The target is protein YciN from Erwiniaceae.

Target sequence: MSQQQAVNREHLLALAREMIVNHPDYFTGLSVDDVEQKGDVLVFRGNYYLDDQGLATAKSTTVFNVYKALAVNLSARYRLEK

Starting nanobody, numbered sequentially along the chain: QVQLVESGGGLVQAGGSLRLSCAASGSISSSNLMGWYRQAPGKQRELVAAIFSMGFALYADSVKGRFTISRDNAKNTVYLQMNSLKPGDTAVYYCNLQNLGPSYIENYWGQGTQVTVSS

Every structure here is computed, and every effect on binding is a prediction drawn from the modelled interface, with nothing measured.

We begin with G55R, and its predicted affinity seems about the same as that of the starting design, our baseline. Gly55, in the binder's CDR2, only grazes the target's Lys38, and arginine finds no lasting partner. Binder Leu58 does pick up target Tyr48, but with no clear benefit, so we keep the glycine.

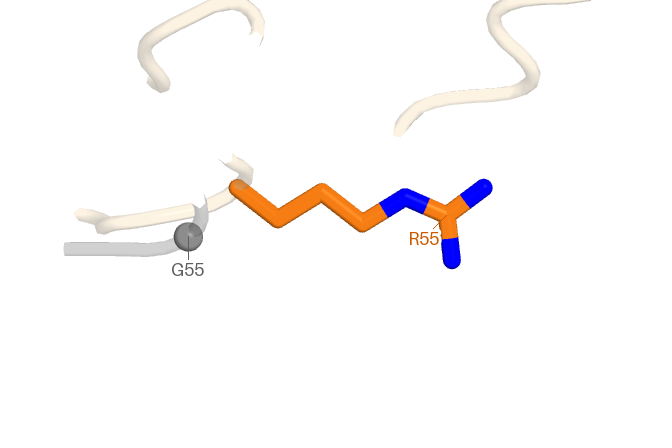
G55R, with no target residue near enough to draw; close-ups show the old side chain in gray, the new in orange and target residues in blue. Dashes in these pictures mark polar contacts in a single prediction; the text counts only contacts that most of the models share.

Relative to the baseline, S53Q/I105L is predicted to make a poorer binder. In CDR2, Ser53 brushes the target's Phe64, whereas glutamine makes no regular contact. In CDR3, leucine lies against target Ala56 and Thr57 just as Ile105 does. Binder Met54 also loses Phe64, which may be the cost, though we cannot say which edit is responsible.

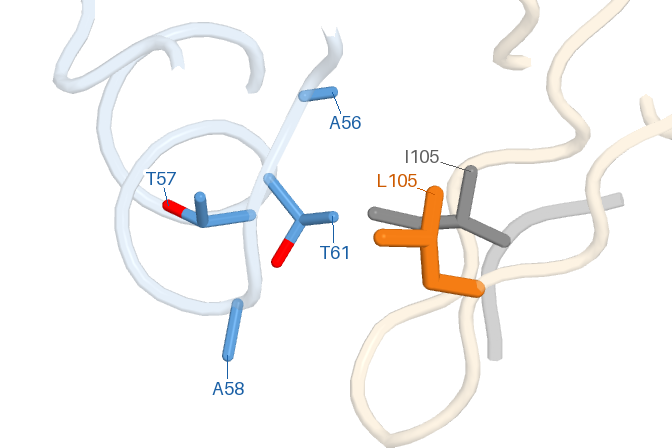
I105L beside target Ala56, Thr57, Ala58 and Thr61.

Under F56W, the modelled interface becomes neither stronger nor weaker. The binder's Phe56, in CDR2, rests on the target's Val43, Arg45 and Tyr48. Tryptophan keeps Val43 and Arg45 but gives up Tyr48, while binder Ile105 gains target Thr61. The larger ring seems merely to trade contacts, and the baseline stands.

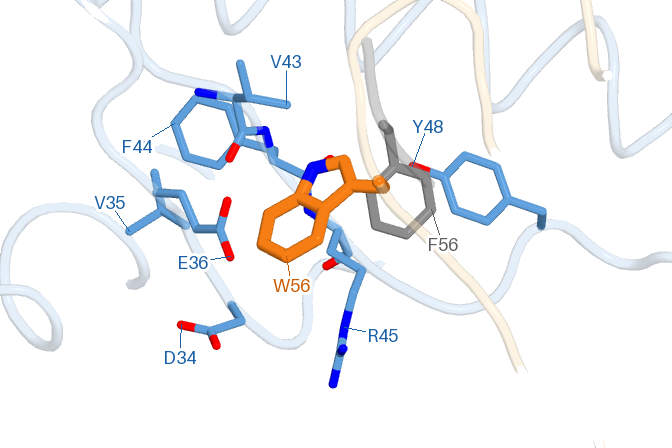
F56W with target Glu36, Val43, Arg45, Tyr48 and their neighbours.

If we introduce N96Y, we expect much looser binding. Asn96, at the base of the binder's CDR3, sits at the edge of the target's Leu55. With tyrosine there, the complex cannot be modelled reliably. Perhaps the ring crowds the spot where binder Tyr37, Gln98 and Trp109 already meet that leucine.

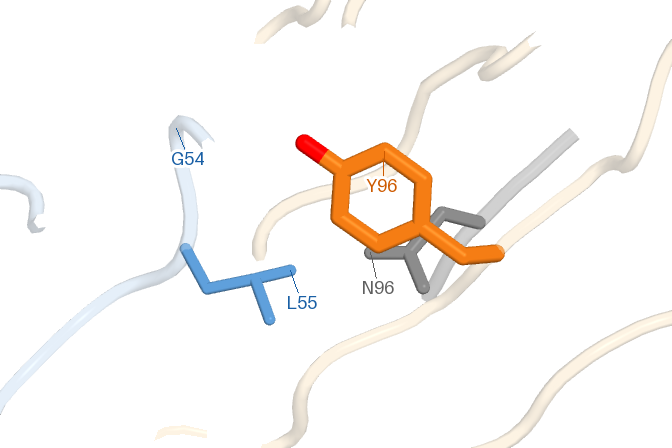
N96Y near target Gly54 and Leu55.

The S30T mutant appears to match the baseline in computed affinity. Neither serine nor threonine at this CDR1 position holds a contact with the target, so the extra methyl group presumably has nothing to act on. Ser30 stays.

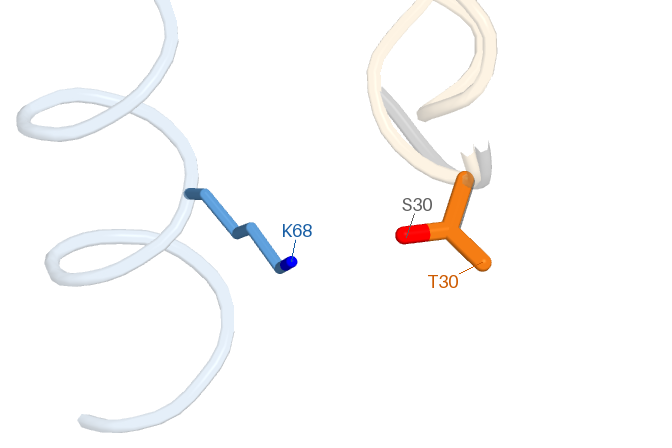
S30T with the target's Lys68.

L58K/L100Y makes the nanobody a far poorer binder in the prediction. In the baseline, Leu58 of CDR2 skims the target's Leu50, and Leu100 of CDR3 leans on its Phe64. The mutant has no trustworthy placement. A charge beside a hydrophobic residue could be unwelcome, as could a bulkier ring against Phe64, but the pair leaves that open.

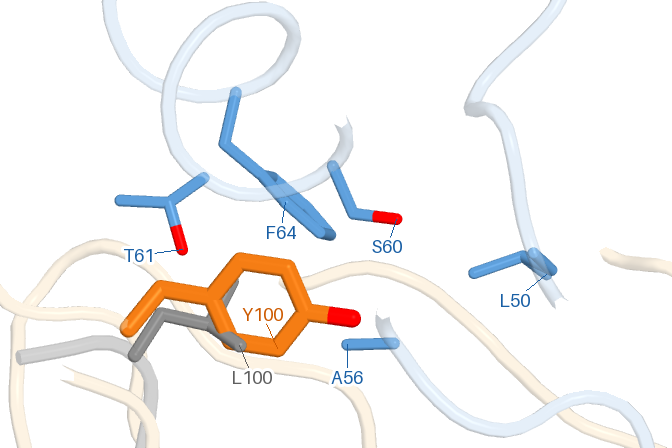
L100Y among target Leu50, Ala56, Ser60, Thr61 and Phe64.

With F56I/I105W, the interface is predicted to weaken. The binder trades the ring that covers target Val43, Arg45 and Tyr48 for a smaller, branched side chain, and puts a large ring where Ile105 meets target Ala56 and Thr57. The resulting arrangement is too uncertain to tell us which contacts suffer.

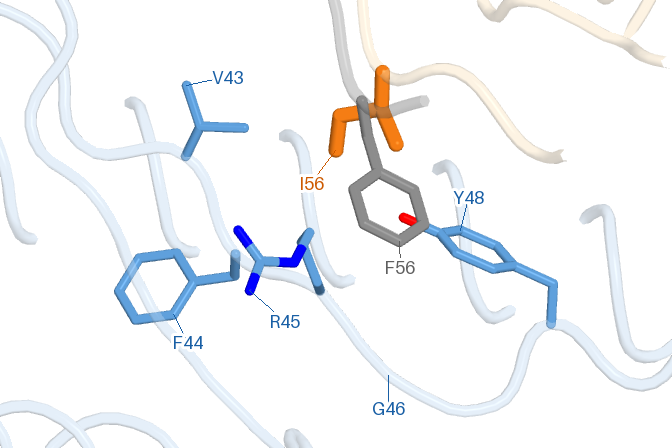
F56I facing target Val43, Phe44, Arg45, Gly46 and Tyr48.

Introduce S30R/L33H, and the modelled binding is much looser. Both edits fall in CDR1, where Ser30 has no regular partner and Leu33 lightly touches the target's Leu50 and Ala56. No dependable complex emerges. Histidine may be too polar for that nonpolar patch, although the arginine could equally be to blame.

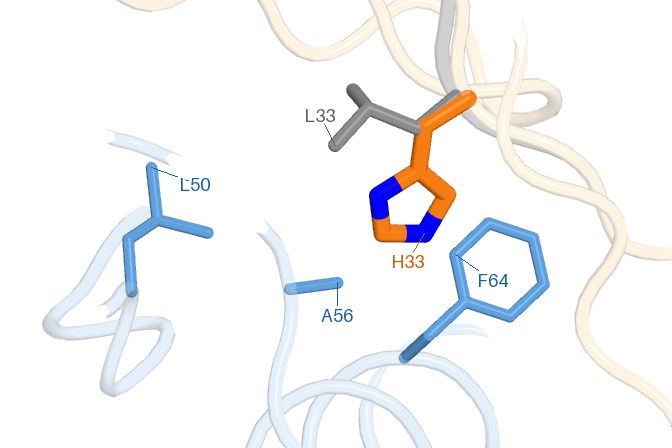
L33H, laid onto the earlier design's pose, with target Leu50, Ala56 and Phe64.

For F56H/Q98Y, predicted affinity falls far below the baseline's. Besides altering the ring against target Val43, Arg45 and Tyr48, this removes Gln98 of CDR3, which lies against the target's Leu55 and hydrogen bonds to the backbone of its Ala56. Tyrosine may be unable to reproduce that bond, but with two edits and an unreliable structure, this is conjecture.

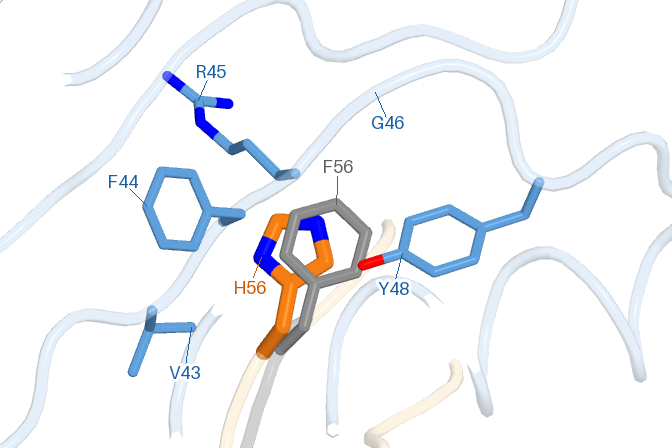
F56H with the target stretch from Val43 to Gly46, and Tyr48.

Compared with the baseline, A57D is predicted to give a better binder. Ala57, in CDR2, has no steady partner, whereas aspartate forms a salt bridge and a backbone hydrogen bond with the target's Arg45. Around it, binder Phe56 leaves Arg45 and gains target Tyr67, and binder Leu58 settles against target Tyr48 and Leu50. Pairing an idle position with an opposite charge probably drives the gain, and A57D becomes the baseline.

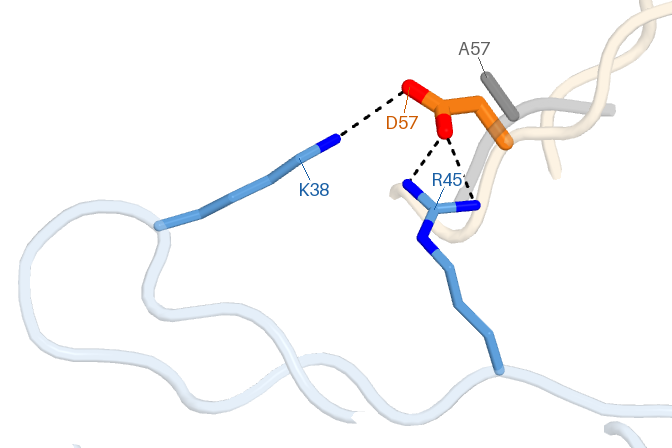
A57D with the target's Lys38 and Arg45.

Under Q98M, the computed interface grows weaker. Methionine still lies against the target's Leu55 and Ala56, but it lacks the amide with which glutamine bonds to the Ala56 backbone. Elsewhere, binder Ser31, Leu47 and Phe52 lose target Phe64, Gly54 and Tyr48 respectively, while binder Leu33 gains Phe64. The hydrogen bond may help hold the whole binder in register, and we keep Gln98.

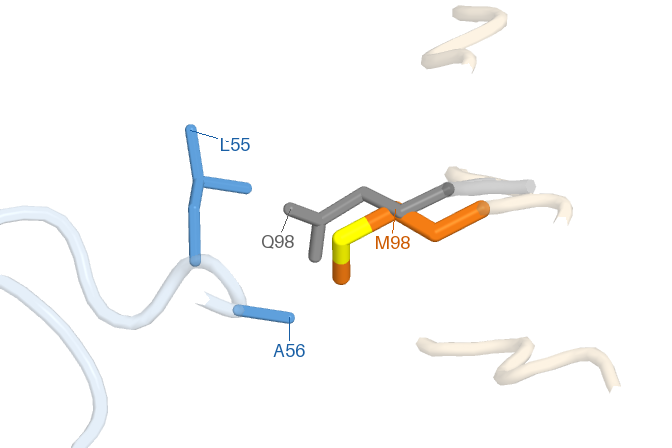
Q98M against target Leu55 and Ala56.

If we make S31L, we expect binding to hold steady. Ser31, in CDR1, sits against the target's Phe64, while leucine only brushes Thr61, Phe64 and Asn65. Binder Leu33 gains Phe64, but binder Met54 loses it and Phe52 loses target Tyr48. Extra hydrophobic bulk here seems to buy nothing, so the baseline is unchanged.

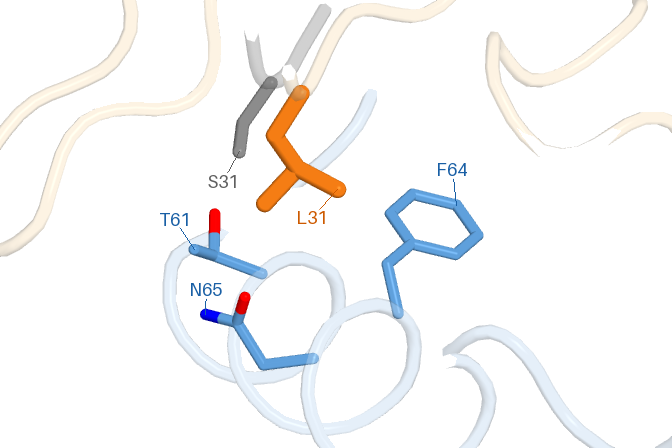
S31L near target Thr61, Phe64 and Asn65.

The S31R/F56N mutant has, by prediction, a much higher affinity than the baseline. Arginine keeps the serine's contact with target Phe64, adds Thr61 and hydrogen bonds to Asn65. At binder position 56, phenylalanine has been touching target Val43, Phe64 and Tyr67; asparagine retains Val43 and hydrogen bonds to the backbone of Phe44, in a target strand. Either new bond could matter, so the credit stays with the pair, and both edits join the baseline.

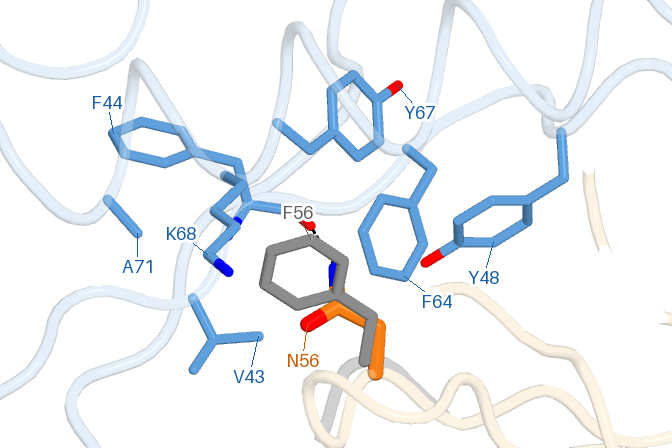
F56N among target Val43, Phe44, Tyr48, Phe64, Tyr67, Lys68 and Ala71.

Against this baseline, R31D makes a better binder, as modelled. Aspartate gives up the arginine's contacts with target Thr61 and Asn65, stays against Phe64 and forms a salt bridge with Lys68. With that lysine on the facing helix, a negative charge plausibly suits the site better than a positive one, even though arginine could hydrogen bond there. We carry Asp31 forward.

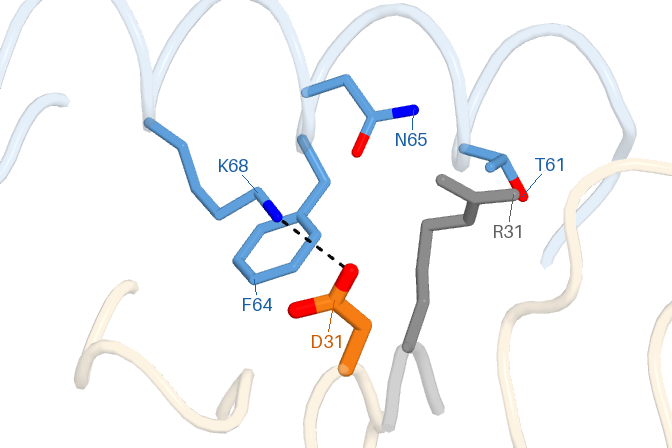
R31D beside target Thr61, Phe64, Asn65 and Lys68.

With Q98E, the interface is expected to be about as strong as before. Glutamate preserves the contacts with target Leu55 and Ala56, including the backbone hydrogen bond, while target Phe64 exchanges binder Leu100 for Asn56. Set beside methionine, this suggests that the bond matters more than the charge. Gln98 remains.

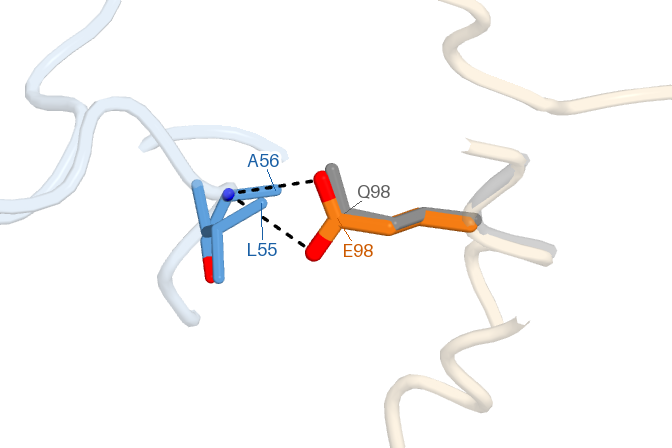
Q98E with target Leu55 and Ala56.

When we introduce D57E, the predicted binding loosens. By now the binder's Asp57 bridges to both Lys38 and Arg45 of the target, despite the like charge of target Glu36 nearby. Glutamate keeps Lys38 and remains near Glu36, but loses Arg45. One more methylene apparently carries the carboxylate out of position, so aspartate stays.

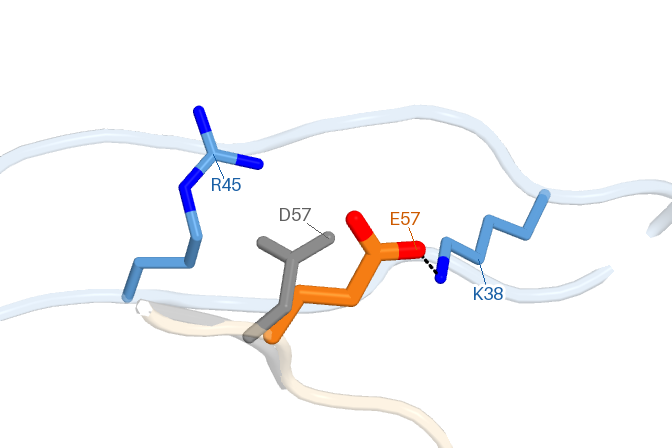
D57E with target Lys38 and Arg45.

The modelled affinity of S53N looks no different from the baseline's. Asparagine rests more fully on the target's Phe64 than the binder's serine does, and binder Asn56 reaches that ring too, but Leu100 lets go of it. The contacts seem only to be redistributed, and we retain Ser53.

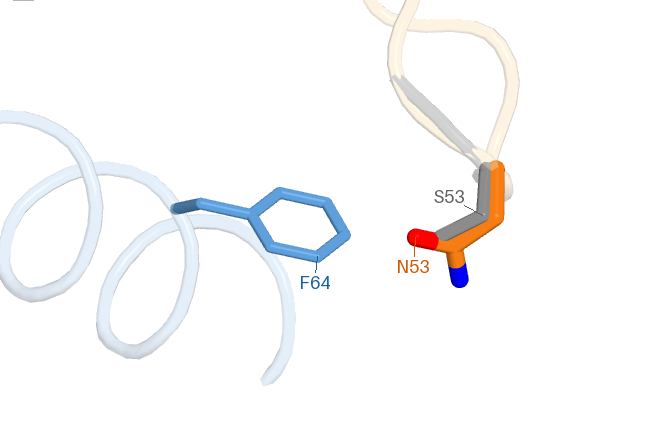
S53N next to the target's Phe64.

Relative to the baseline, F52D is predicted to be a far poorer binder. Phe52, in CDR2, spans the target's Tyr48 and Phe64. Aspartate reaches only Phe64, and binder Asp31 and Met54 both lose that ring. Binder Leu33 gains it, and Asp57 adds a backbone hydrogen bond to target Arg45, without making up the difference. A small, charged group is probably a poor substitute for a ring in this aromatic cluster.

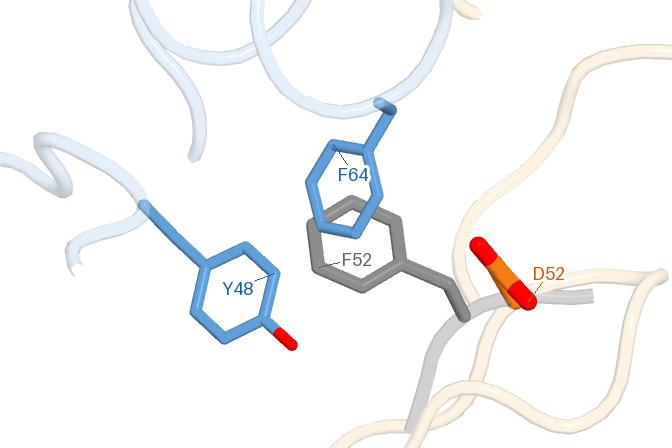
F52D with target Tyr48 and Phe64.

Under L33I/G55S, the predicted interface weakens. At binder position 33, isoleucine still grazes target Ala56 but no longer Leu50. At position 55, serine keeps the backbone hydrogen bond that glycine now makes with target Lys38. Binder Gln98 also fits less closely against Ala56. These small shifts do not clearly explain the decline or point to either edit, and neither is kept.

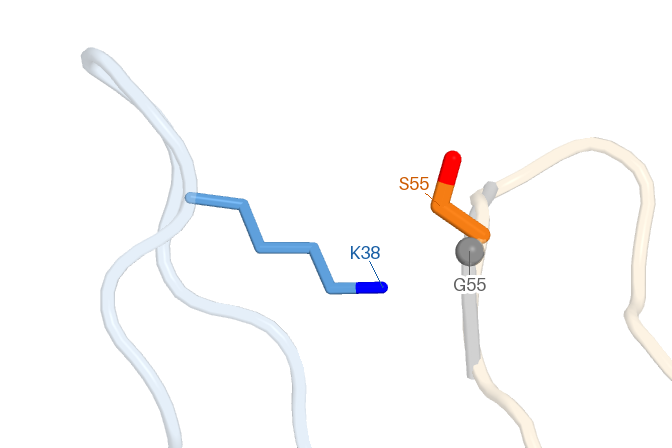
G55S beside the target's Lys38.

The best design overall is therefore S31D/F56N/A57D, with a confidently modelled interface and much stronger predicted binding than the starting nanobody.

Its sequence: QVQLVESGGGLVQAGGSLRLSCAASGSISSDNLMGWYRQAPGKQRELVAAIFSMGNDLYADSVKGRFTISRDNAKNTVYLQMNSLKPGDTAVYYCNLQNLGPSYIENYWGQGTQVTVSS

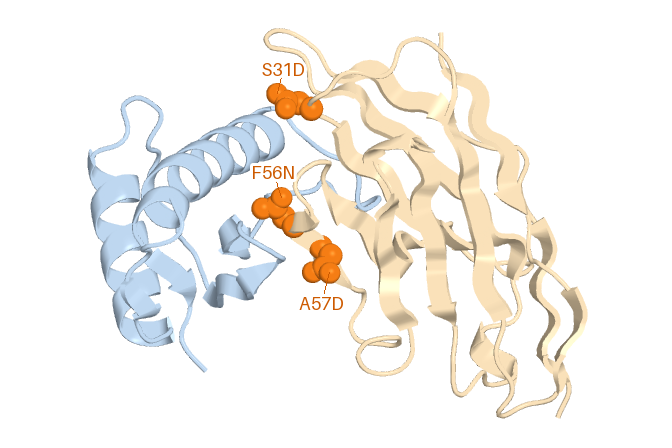
The whole final complex, with the target in pale blue, the binder in pale orange and the side chains that differ from the start as orange spheres.

So what does this target want? The predictions favor a nonpolar centre, with the binder's Phe52 across target Tyr48 and Phe64, Met54 and Leu100 against Phe64, and Leu58 against Tyr48 and Leu50. The target's loop from Gly54 to Thr57 is held by framework Tyr37, Leu47 and Trp109, together with Gln98 and Ile105 of CDR3. Of these, only position 98 is changed on its own, and it prefers a side chain that can bond to the target's Ala56 backbone, either glutamine or glutamate.

Around that centre, the predictions favor short polar side chains with definite partners: aspartate at binder position 31 for target Lys68, and aspartate at 57 for target Lys38 and Arg45. Asparagine at 56 reaches the target's Phe44 backbone, though its benefit is seen only as part of a pair.

They argue against an acid in place of the ring at binder position 52, a bulky ring at 96, a nonpolar side chain at 98 and a longer acid at 57. Simply adding size at 30, 31, 53, 55 or 56 brings no predicted gain unless the new side chain has a useful partner to meet.